User: Which surface of this DUF1465 family protein from Pseudomonadota does the minibinder cover?

Target: MQDIDDYQPEARITPRLIESLYIEAMLLADEARAYFDEAGREERTTLDSFVRVGFACESLKVTTRIMHIVAWLLTQKAVESGEINPGSERRPDRRLGHAGDSDEAVVVQLPATAQRLVSASQDLYARVKRLDEEASAETPVTSPARALMGRLERDLFSGRDLTA

Starting binder: MVRLVRVLRSSLDELDEEFEELQRRLKRRERSDDDDDNHDVVDAADDLADMLLALFFLFLRFLRRIAPRRR

Backbone model:
Amino acid sequence: MQDIDDYQPEARITPRLIESLYIEAMLLADEARAYFDEAGREERTTLDSFVRVGFACESLKVTTRIMHIVAWLLTQKAVESGEINPGSERRPDRRLGHAGDSDEAVVVQLPATAQRLVSASQDLYARVKRLDEEASAETPVTSPARALMGRLERDLFSGRDLTA
Amino acid sequence: MVRLVRVLRSSLDELDEEFEELQRRLKRRERSDDDDDNHDVVDAADDLADMLLALFFLFLRFLRRIAPRRR
């Protein structure tokens, strides 16, 4: 049996990883909620009009990223629990949802806490996006001809793989 | 849980159209000195942010009621 790690290192989407990401996402969500509902509102009112609108826009982007992250993680947890069948989490309507990019020219003008939340949400979103994309790549929708060529290439070069 | 995700995504899609319109108005106002237009855009941005934050809070409260099994 071919070792998957030799050619296509898998993203290890395990229950432990999903739980760790979920805890991280929920902590970030609570931090964003607390800030934007209280201290962030206060700080927003002290900004000039242009920066204040930017603050509101970036807060929406942060919140949207977190909601898509959590939705994706809940789908993975549903597979783990048997609520949905393995593989159905790859349906287009269950993939990681799109979240808009932050405007860095605006972000650098925001209060420090807002900047940290933007950065944290972007980082977590990017990590989850890589997992979502890698899971889709593990079941490529290549043509039968490409699948055959892949097997043929592997068979023809197996002697050379003794050095790998 | 899947139904909750679907409702959340639908709500975000509805707000996204208003958000994009607000962003277009913001870009026009960057080149304008009209204070009335600036106040309208700022108020609209605040209202939309408050609506999304309220949705976000409800979503988080619901998730806490179905508490993670690990916690």

Expert: The site is a mostly helical surface, with nonpolar side chains among polar and charged ones. The binder has 71 residues and two helices, and its starting sequence has no reliable placement on the target. Every structure and binding outcome here is a computational prediction, not a measurement. Each round is compared with the parent sequence, the best so far, and only improvements are carried forward.

User: What does the binder get from Leu26→Ala + Val42→Leu?

Expert: It is predicted to bind about as well as before. Ala26 in helix 1 grazes target Val53, while Leu42 in helix 2 rests against target Ser49, Arg52 and Val53, but these contacts bring no clear advantage.

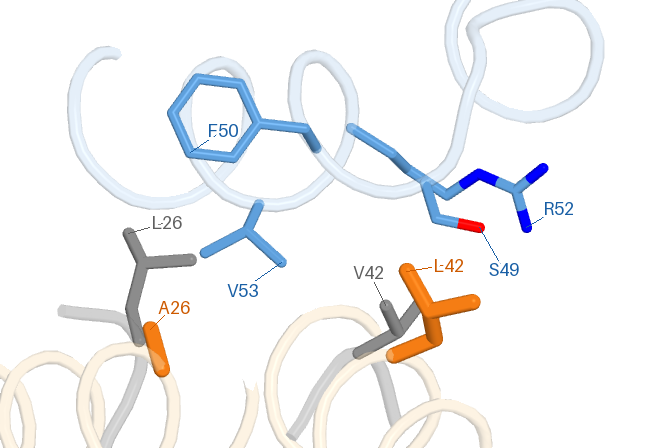
Val42→Leu + Leu26→Ala near target Ser49, Arg52 and Val53, with old side chains gray, new ones orange and target residues blue. Only one of the repeated predictions is pictured each time, with dashes for its possible hydrogen bonds; the text counts only contacts that most of the models share.

User: And Met1→Phe + Phe19→Met + Asp46→Gly?

Expert: This variant is predicted to bind worse. The mutations fall in the opening loop, helix 1 and helix 2, respectively. Neither version has a dependable placement, so contacts cannot explain the result.

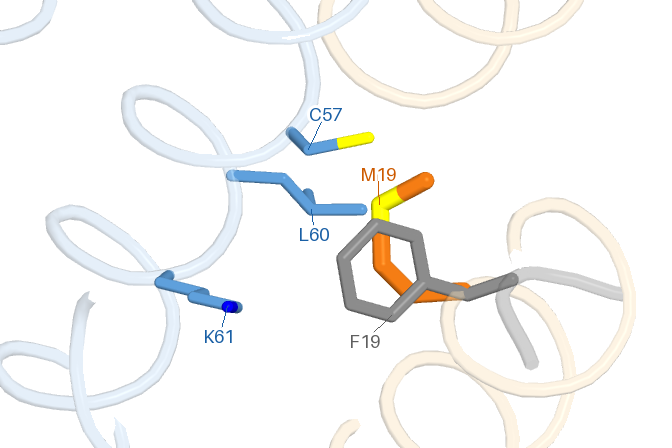
Phe19→Met beside target Cys57, Leu60 and Lys61.

User: What about Phe57→Lys?

Expert: It is predicted to stabilize the complex, and it enters the parent sequence. The binder now takes a defined position, with Lys57 in helix 2 lying against target Arg33 and forming a salt bridge to target Asp37. Lysine probably suits this charged patch because it offers both a hydrocarbon stem and a positive tip, whereas phenylalanine cannot pair with the acid.

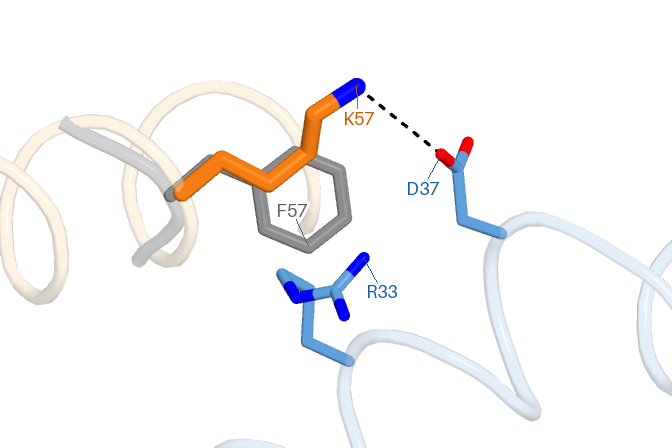
Phe57→Lys with target Arg33 and Asp37.

User: How does Asp16→Pro + Gln23→Leu + Lys57→Glu fare?

Expert: The binder is predicted to bind worse, and its placement becomes uncertain. Its Asp16 and Gln23 otherwise meet target Leu60 and Cys57. Proline may disrupt helix 1, and glutamate may repel target Asp37, but the effects cannot be separated.

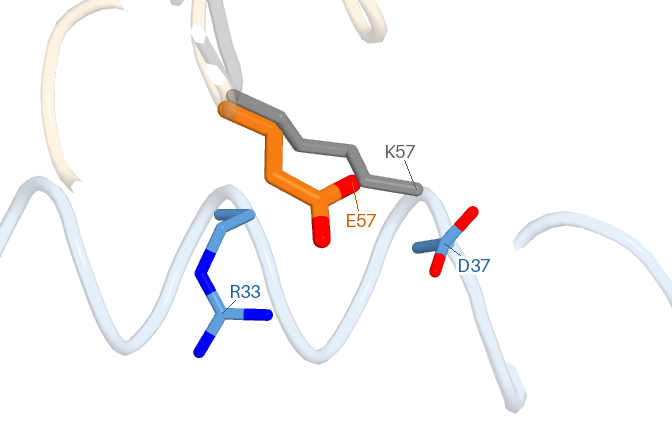
Lys57→Glu with target Arg33 and Asp37.

User: What happens with Arg9→Tyr + Val42→Asn + Phe56→Arg?

Expert: Together they are predicted to destabilize the complex, leaving no clear binding mode. In the parent sequence, Arg9 meets target His68, Val42 meets target Ser49 and Arg52, and Phe56 nestles among target residues including Ala29, Ile66 and Met67. A charge in that largely nonpolar pocket is a plausible cause.

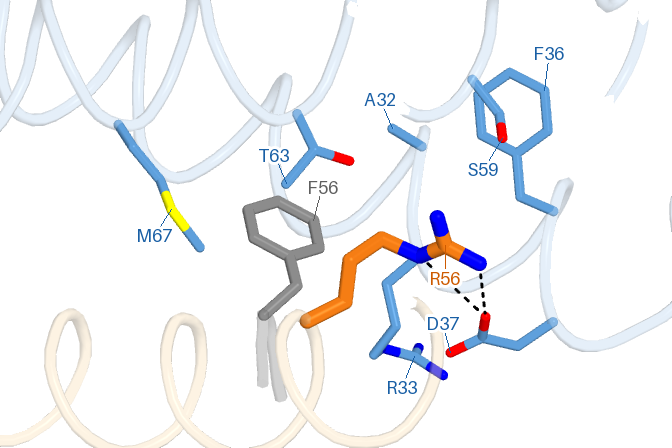
Phe56→Arg among target Ala32, Arg33, Thr63 and Met67.

User: And Phe19→Ala + Ala45→Gly?

Expert: Predicted binding is about unchanged. Binder residue 19 keeps target Leu60 but loses Ala56 and Cys57, and residue 45 leaves target Val53. New contacts from binder Leu22 and Val41 to that valine may compensate.

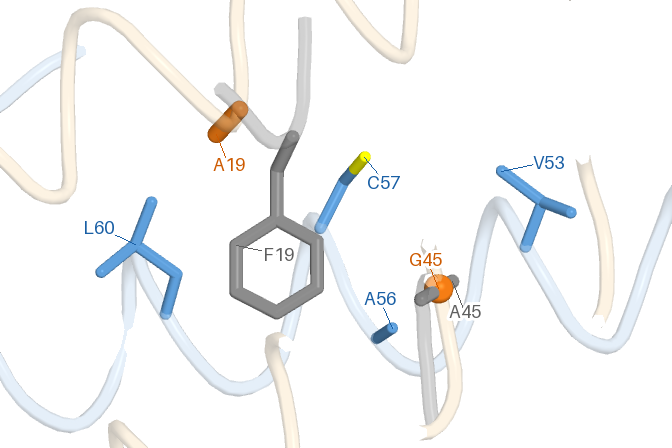
Phe19→Ala + Ala45→Gly near target Val53, Ala56, Cys57 and Leu60.

User: What comes of Gln23→Phe + Leu26→Ala + Leu63→Ala?

Expert: This combination is predicted to bind better and becomes the parent sequence. Where Gln23 meets only target Cys57, Phe23 also covers target Phe50, Val53, Gly54 and Val106. Ala26 retains target Val53, and binder residue 63 trades contact with target Met26 for a backbone hydrogen bond to target Tyr22. Burying the new ring in a nonpolar patch likely helps, though no mutation is isolated.

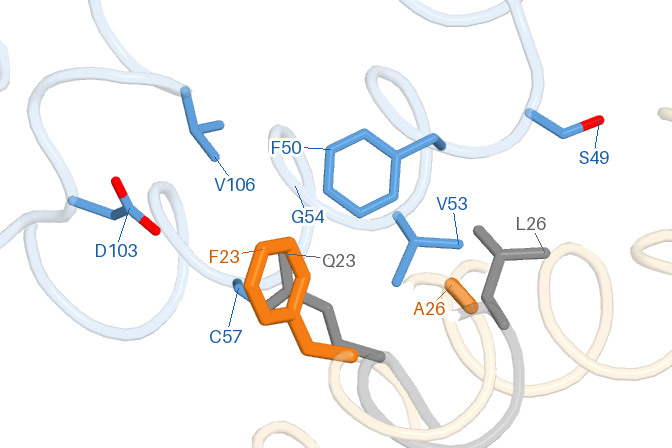
Gln23→Phe + Leu26→Ala with target Phe50, Val53, Cys57 and Val106.

User: What about Leu22→Asn + Phe56→Ala + Leu60→His?

Expert: The variant is predicted to bind far worse and can no longer be placed reliably. Binder Leu22 only skims target Val53, but binder Phe56 fills its pocket and binder Leu60 covers target Met26 and Ala29. Losing that hydrophobic packing on helix 2 is the likelier explanation.

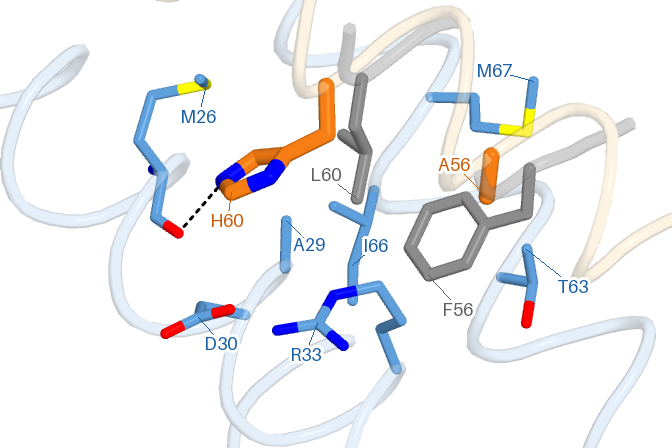
Phe56→Ala + Leu60→His near target Met26, Ala29, Ile66 and Met67.

User: And Lys27→Thr + Phe59→Trp?

Expert: The pair is predicted to destabilize the complex. Thr27 keeps little of lysine's contact with target Phe50. Trp59 retains target Met67, Val70 and Ala71 and adds Leu74, but binder Asn38 leaves target Ser49. The larger ring's extra reach apparently does not outweigh the losses.

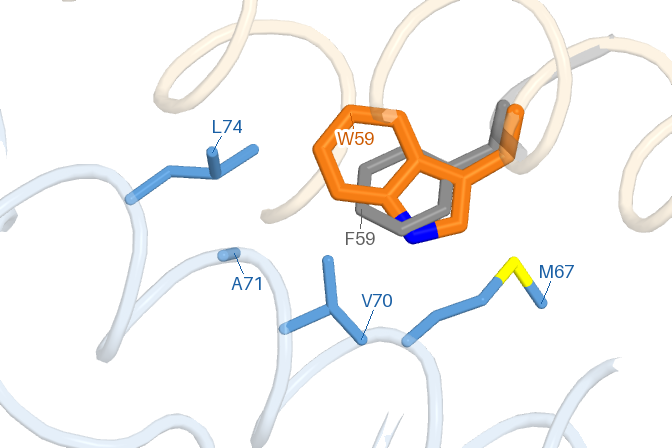
Phe59→Trp with target Met67, Val70, Ala71 and Leu74.

User: How does the round with Asp35→Tyr + Ala49→Gln + Leu52→Asp go?

Expert: It is predicted to bind much like the parent sequence. Tyr35 only brushes the target, Gln49 gains hydrogen bonds to target Arg44 and Ser59, and Asp52 bonds to target Thr63. The cost of stripping water from these polar groups may cancel the benefit.

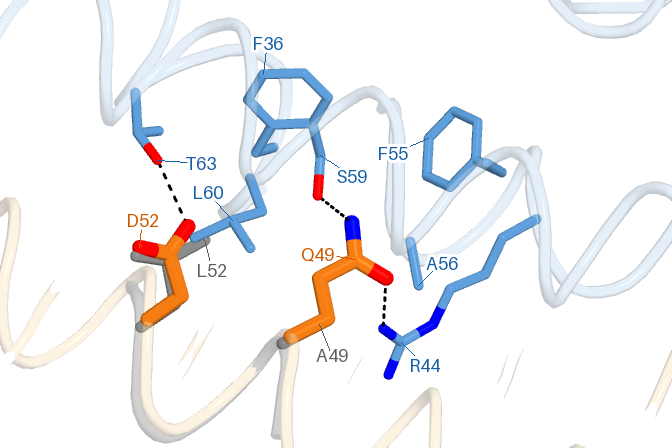
Ala49→Gln + Leu52→Asp near target Arg44, Ser59, Leu60 and Thr63.

User: What does Glu30→Ile + Asp35→Ser do?

Expert: Predicted stability stays about level. Ile30 adds target Ser49 to the existing Phe50 contact, while binder residue 35 still lacks a steady partner. Elsewhere, contacts are both gained and lost.

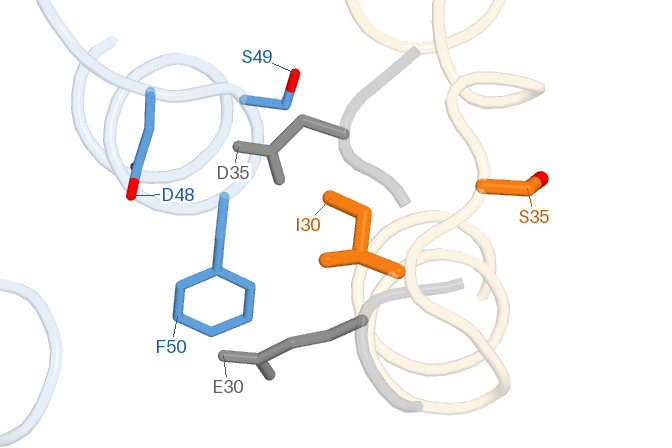
Glu30→Ile + Asp35→Ser beside target Asp48, Ser49 and Phe50.

User: And Arg9→Met + Ala26→Lys + Leu52→Phe?

Expert: This set is predicted to bind worse. Met9 reaches target His68 and Ala71 but gives up arginine's hydrogen bonds to the target backbone around Asp93. Lys26 loses target Val53. Phe52 spreads from target Leu60 onto Thr63, Thr64 and Met67, perhaps displacing binder Leu8 and Leu12, which lose contacts there.

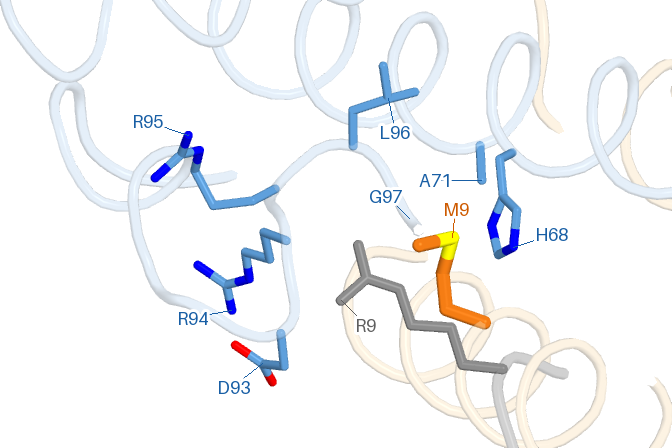
Arg9→Met with target His68, Ala71 and Asp93.

User: What about Val2→Trp + Arg9→Phe?

Expert: The binder is predicted to bind far better, and both mutations join the parent sequence. Its residue 2 moves from target Arg94 to Leu74 and Thr75. Phe9 exchanges the backbone hydrogen bonds for packing against target Met67, His68 and Ala71. The aromatic rings plausibly anchor the start of helix 1 on this helical face, although their separate contributions are unknown.

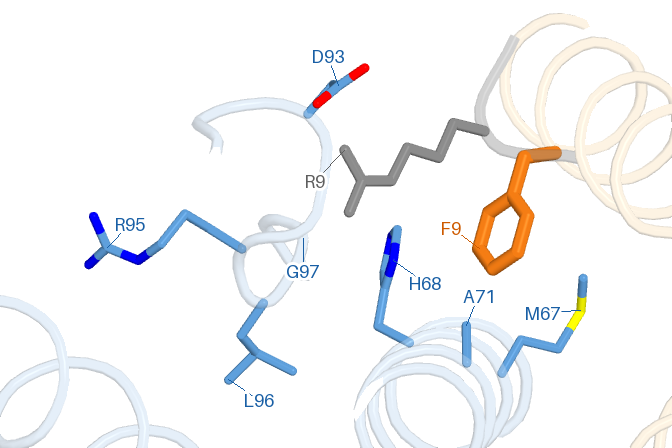
Arg9→Phe with target Met67, His68, Ala71 and Asp93.

User: How about Asn38→Tyr + Ala67→Val?

Expert: Little change in binding is predicted. Tyr38 adds target Phe50, and Val67 extends from target Tyr22 to Leu74 and Lys77. Binder Leu53 loses target Arg33, which may offset these gains at the ends of the interface.

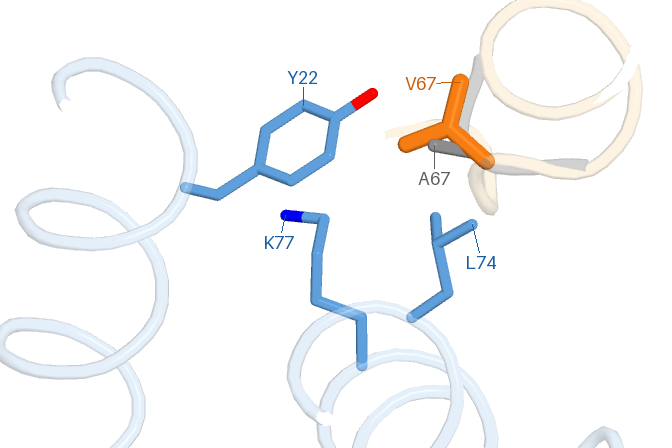
Ala67→Val near target Tyr22, Leu74 and Lys77.

User: And Asn38→Asp + Val42→Leu?

Expert: The complex is predicted to be about equally stable. Asp38 loosens its contact with target Ser49, and Leu42 meets the same target residues as valine, Ser49 and Arg52, so the added bulk finds no new partner.

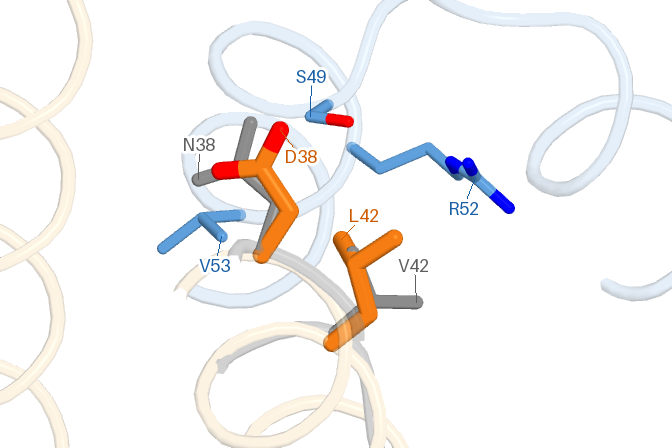
Val42→Leu + Asn38→Asp beside target Ser49, Arg52 and Val53.

User: What does Arg6→Glu do?

Expert: It leaves predicted binding essentially unchanged. The salt bridge to target Asp93 disappears, while binder Trp2 picks up target Arg94. That bridge seems dispensable, as ion pairs exposed to water often are.

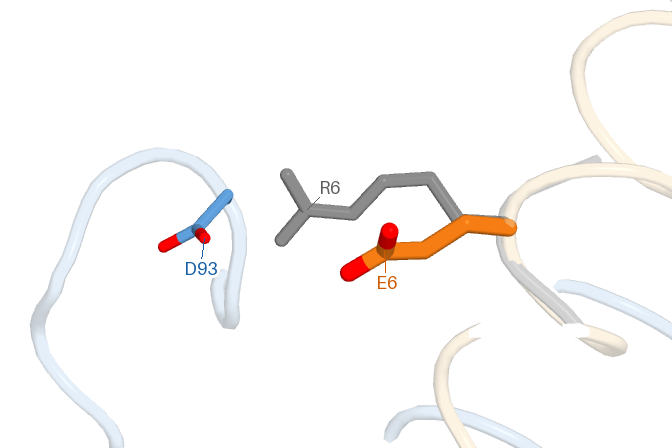
Arg6→Glu with target Asp93.

User: And Ala26→Gly?

Expert: This mutation is predicted to destabilize the complex. Alanine's methyl group rests on target Val53, whereas glycine merely grazes target Phe50. Lost packing and glycine's tendency to loosen helices could both contribute.

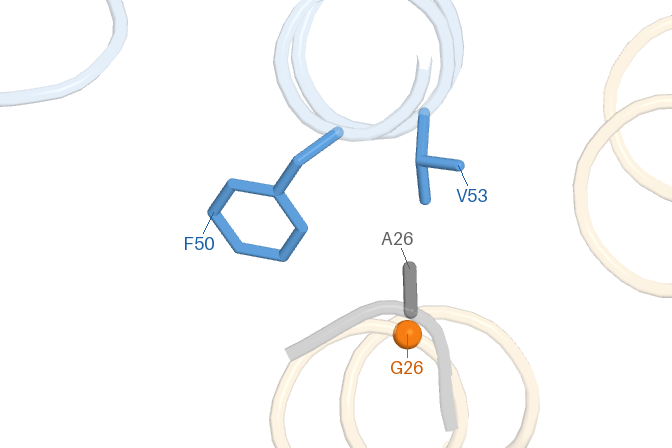
Ala26→Gly beside target Phe50 and Val53.

User: What happens with Phe19→Trp + Ile66→Leu?

Expert: The result is predicted to bind far worse. Trp19 still meets target Ala56, Cys57 and Leu60, and Leu66 still meets target Leu74. However, binder Leu12, Phe23 and Asn38 lose target Thr64, Gly54 and Ser49, respectively. Tryptophan may wedge the surfaces apart, but the leucine cannot be ruled out.

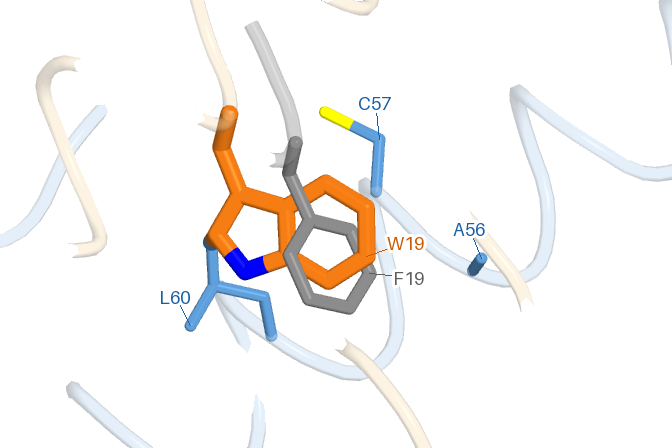
Phe19→Trp with target Ala56, Cys57 and Leu60.

User: And Phe19→Tyr + Leu53→Ile?

Expert: That variant is predicted to bind worse. Tyr19 keeps phenylalanine's partners, while Ile53 holds target Phe36 and Asp37 but loses Arg33. Either a buried hydroxyl or isoleucine's different branching could be responsible.

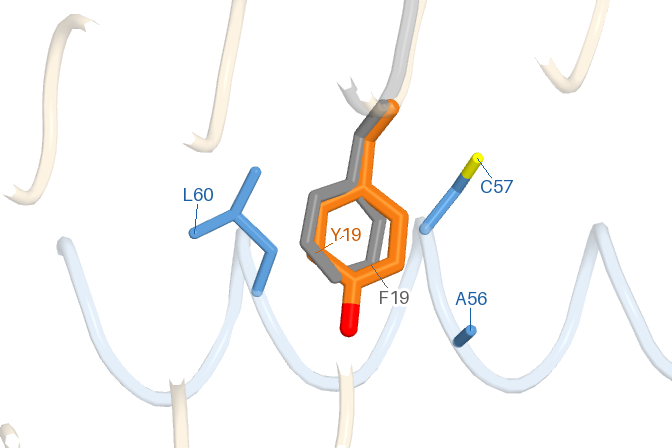
Phe19→Tyr with target Ala56, Cys57 and Leu60.

User: Which design is best overall?

Expert: It carries Val2→Trp + Arg9→Phe + Gln23→Phe + Leu26→Ala + Phe57→Lys + Leu63→Ala. It is predicted to bind far better than the start, with a confidently modelled interface.

Final binder: MWRLVRVLFSSLDELDEEFEELFRRAKRRERSDDDDDNHDVVDAADDLADMLLALFKLFLRFARRIAPRRR

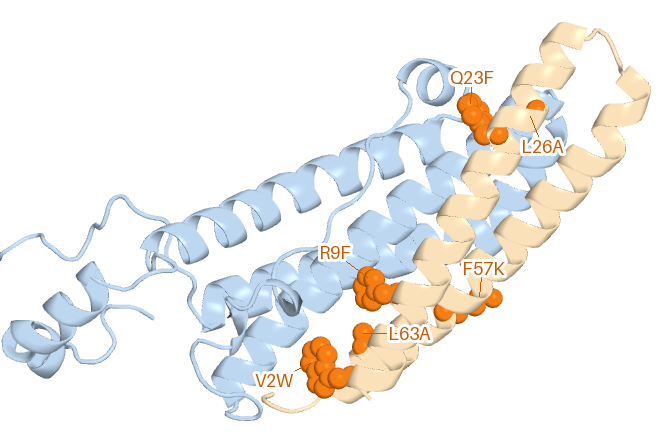
The final complex, with the target pale blue, the binder pale orange and side chains that differ from the start as orange spheres.

User: So what does this target want from a binder?

Expert: The predictions favor broad hydrophobic packing from both helices. On helix 1, that means aromatics at 2 and 9 against the target stretch from Met67 to Thr75, phenylalanine at 23 by target Phe50 and Val53, and alanine over glycine at 26. On helix 2, they favor nonpolar residues at 56, 59 and 60 around target Met26, Ala29 and Met67, with lysine at 57 facing target Asp37.

They argue against proline within helix 1, a negative charge at 57, a small or charged residue at 56, and anything larger than phenylalanine at 19. Extra polar or peripheral contacts bring little predicted benefit. Of these preferences, only those for binder Lys57 and Ala26 rest on single mutations; the others are inferred from combinations.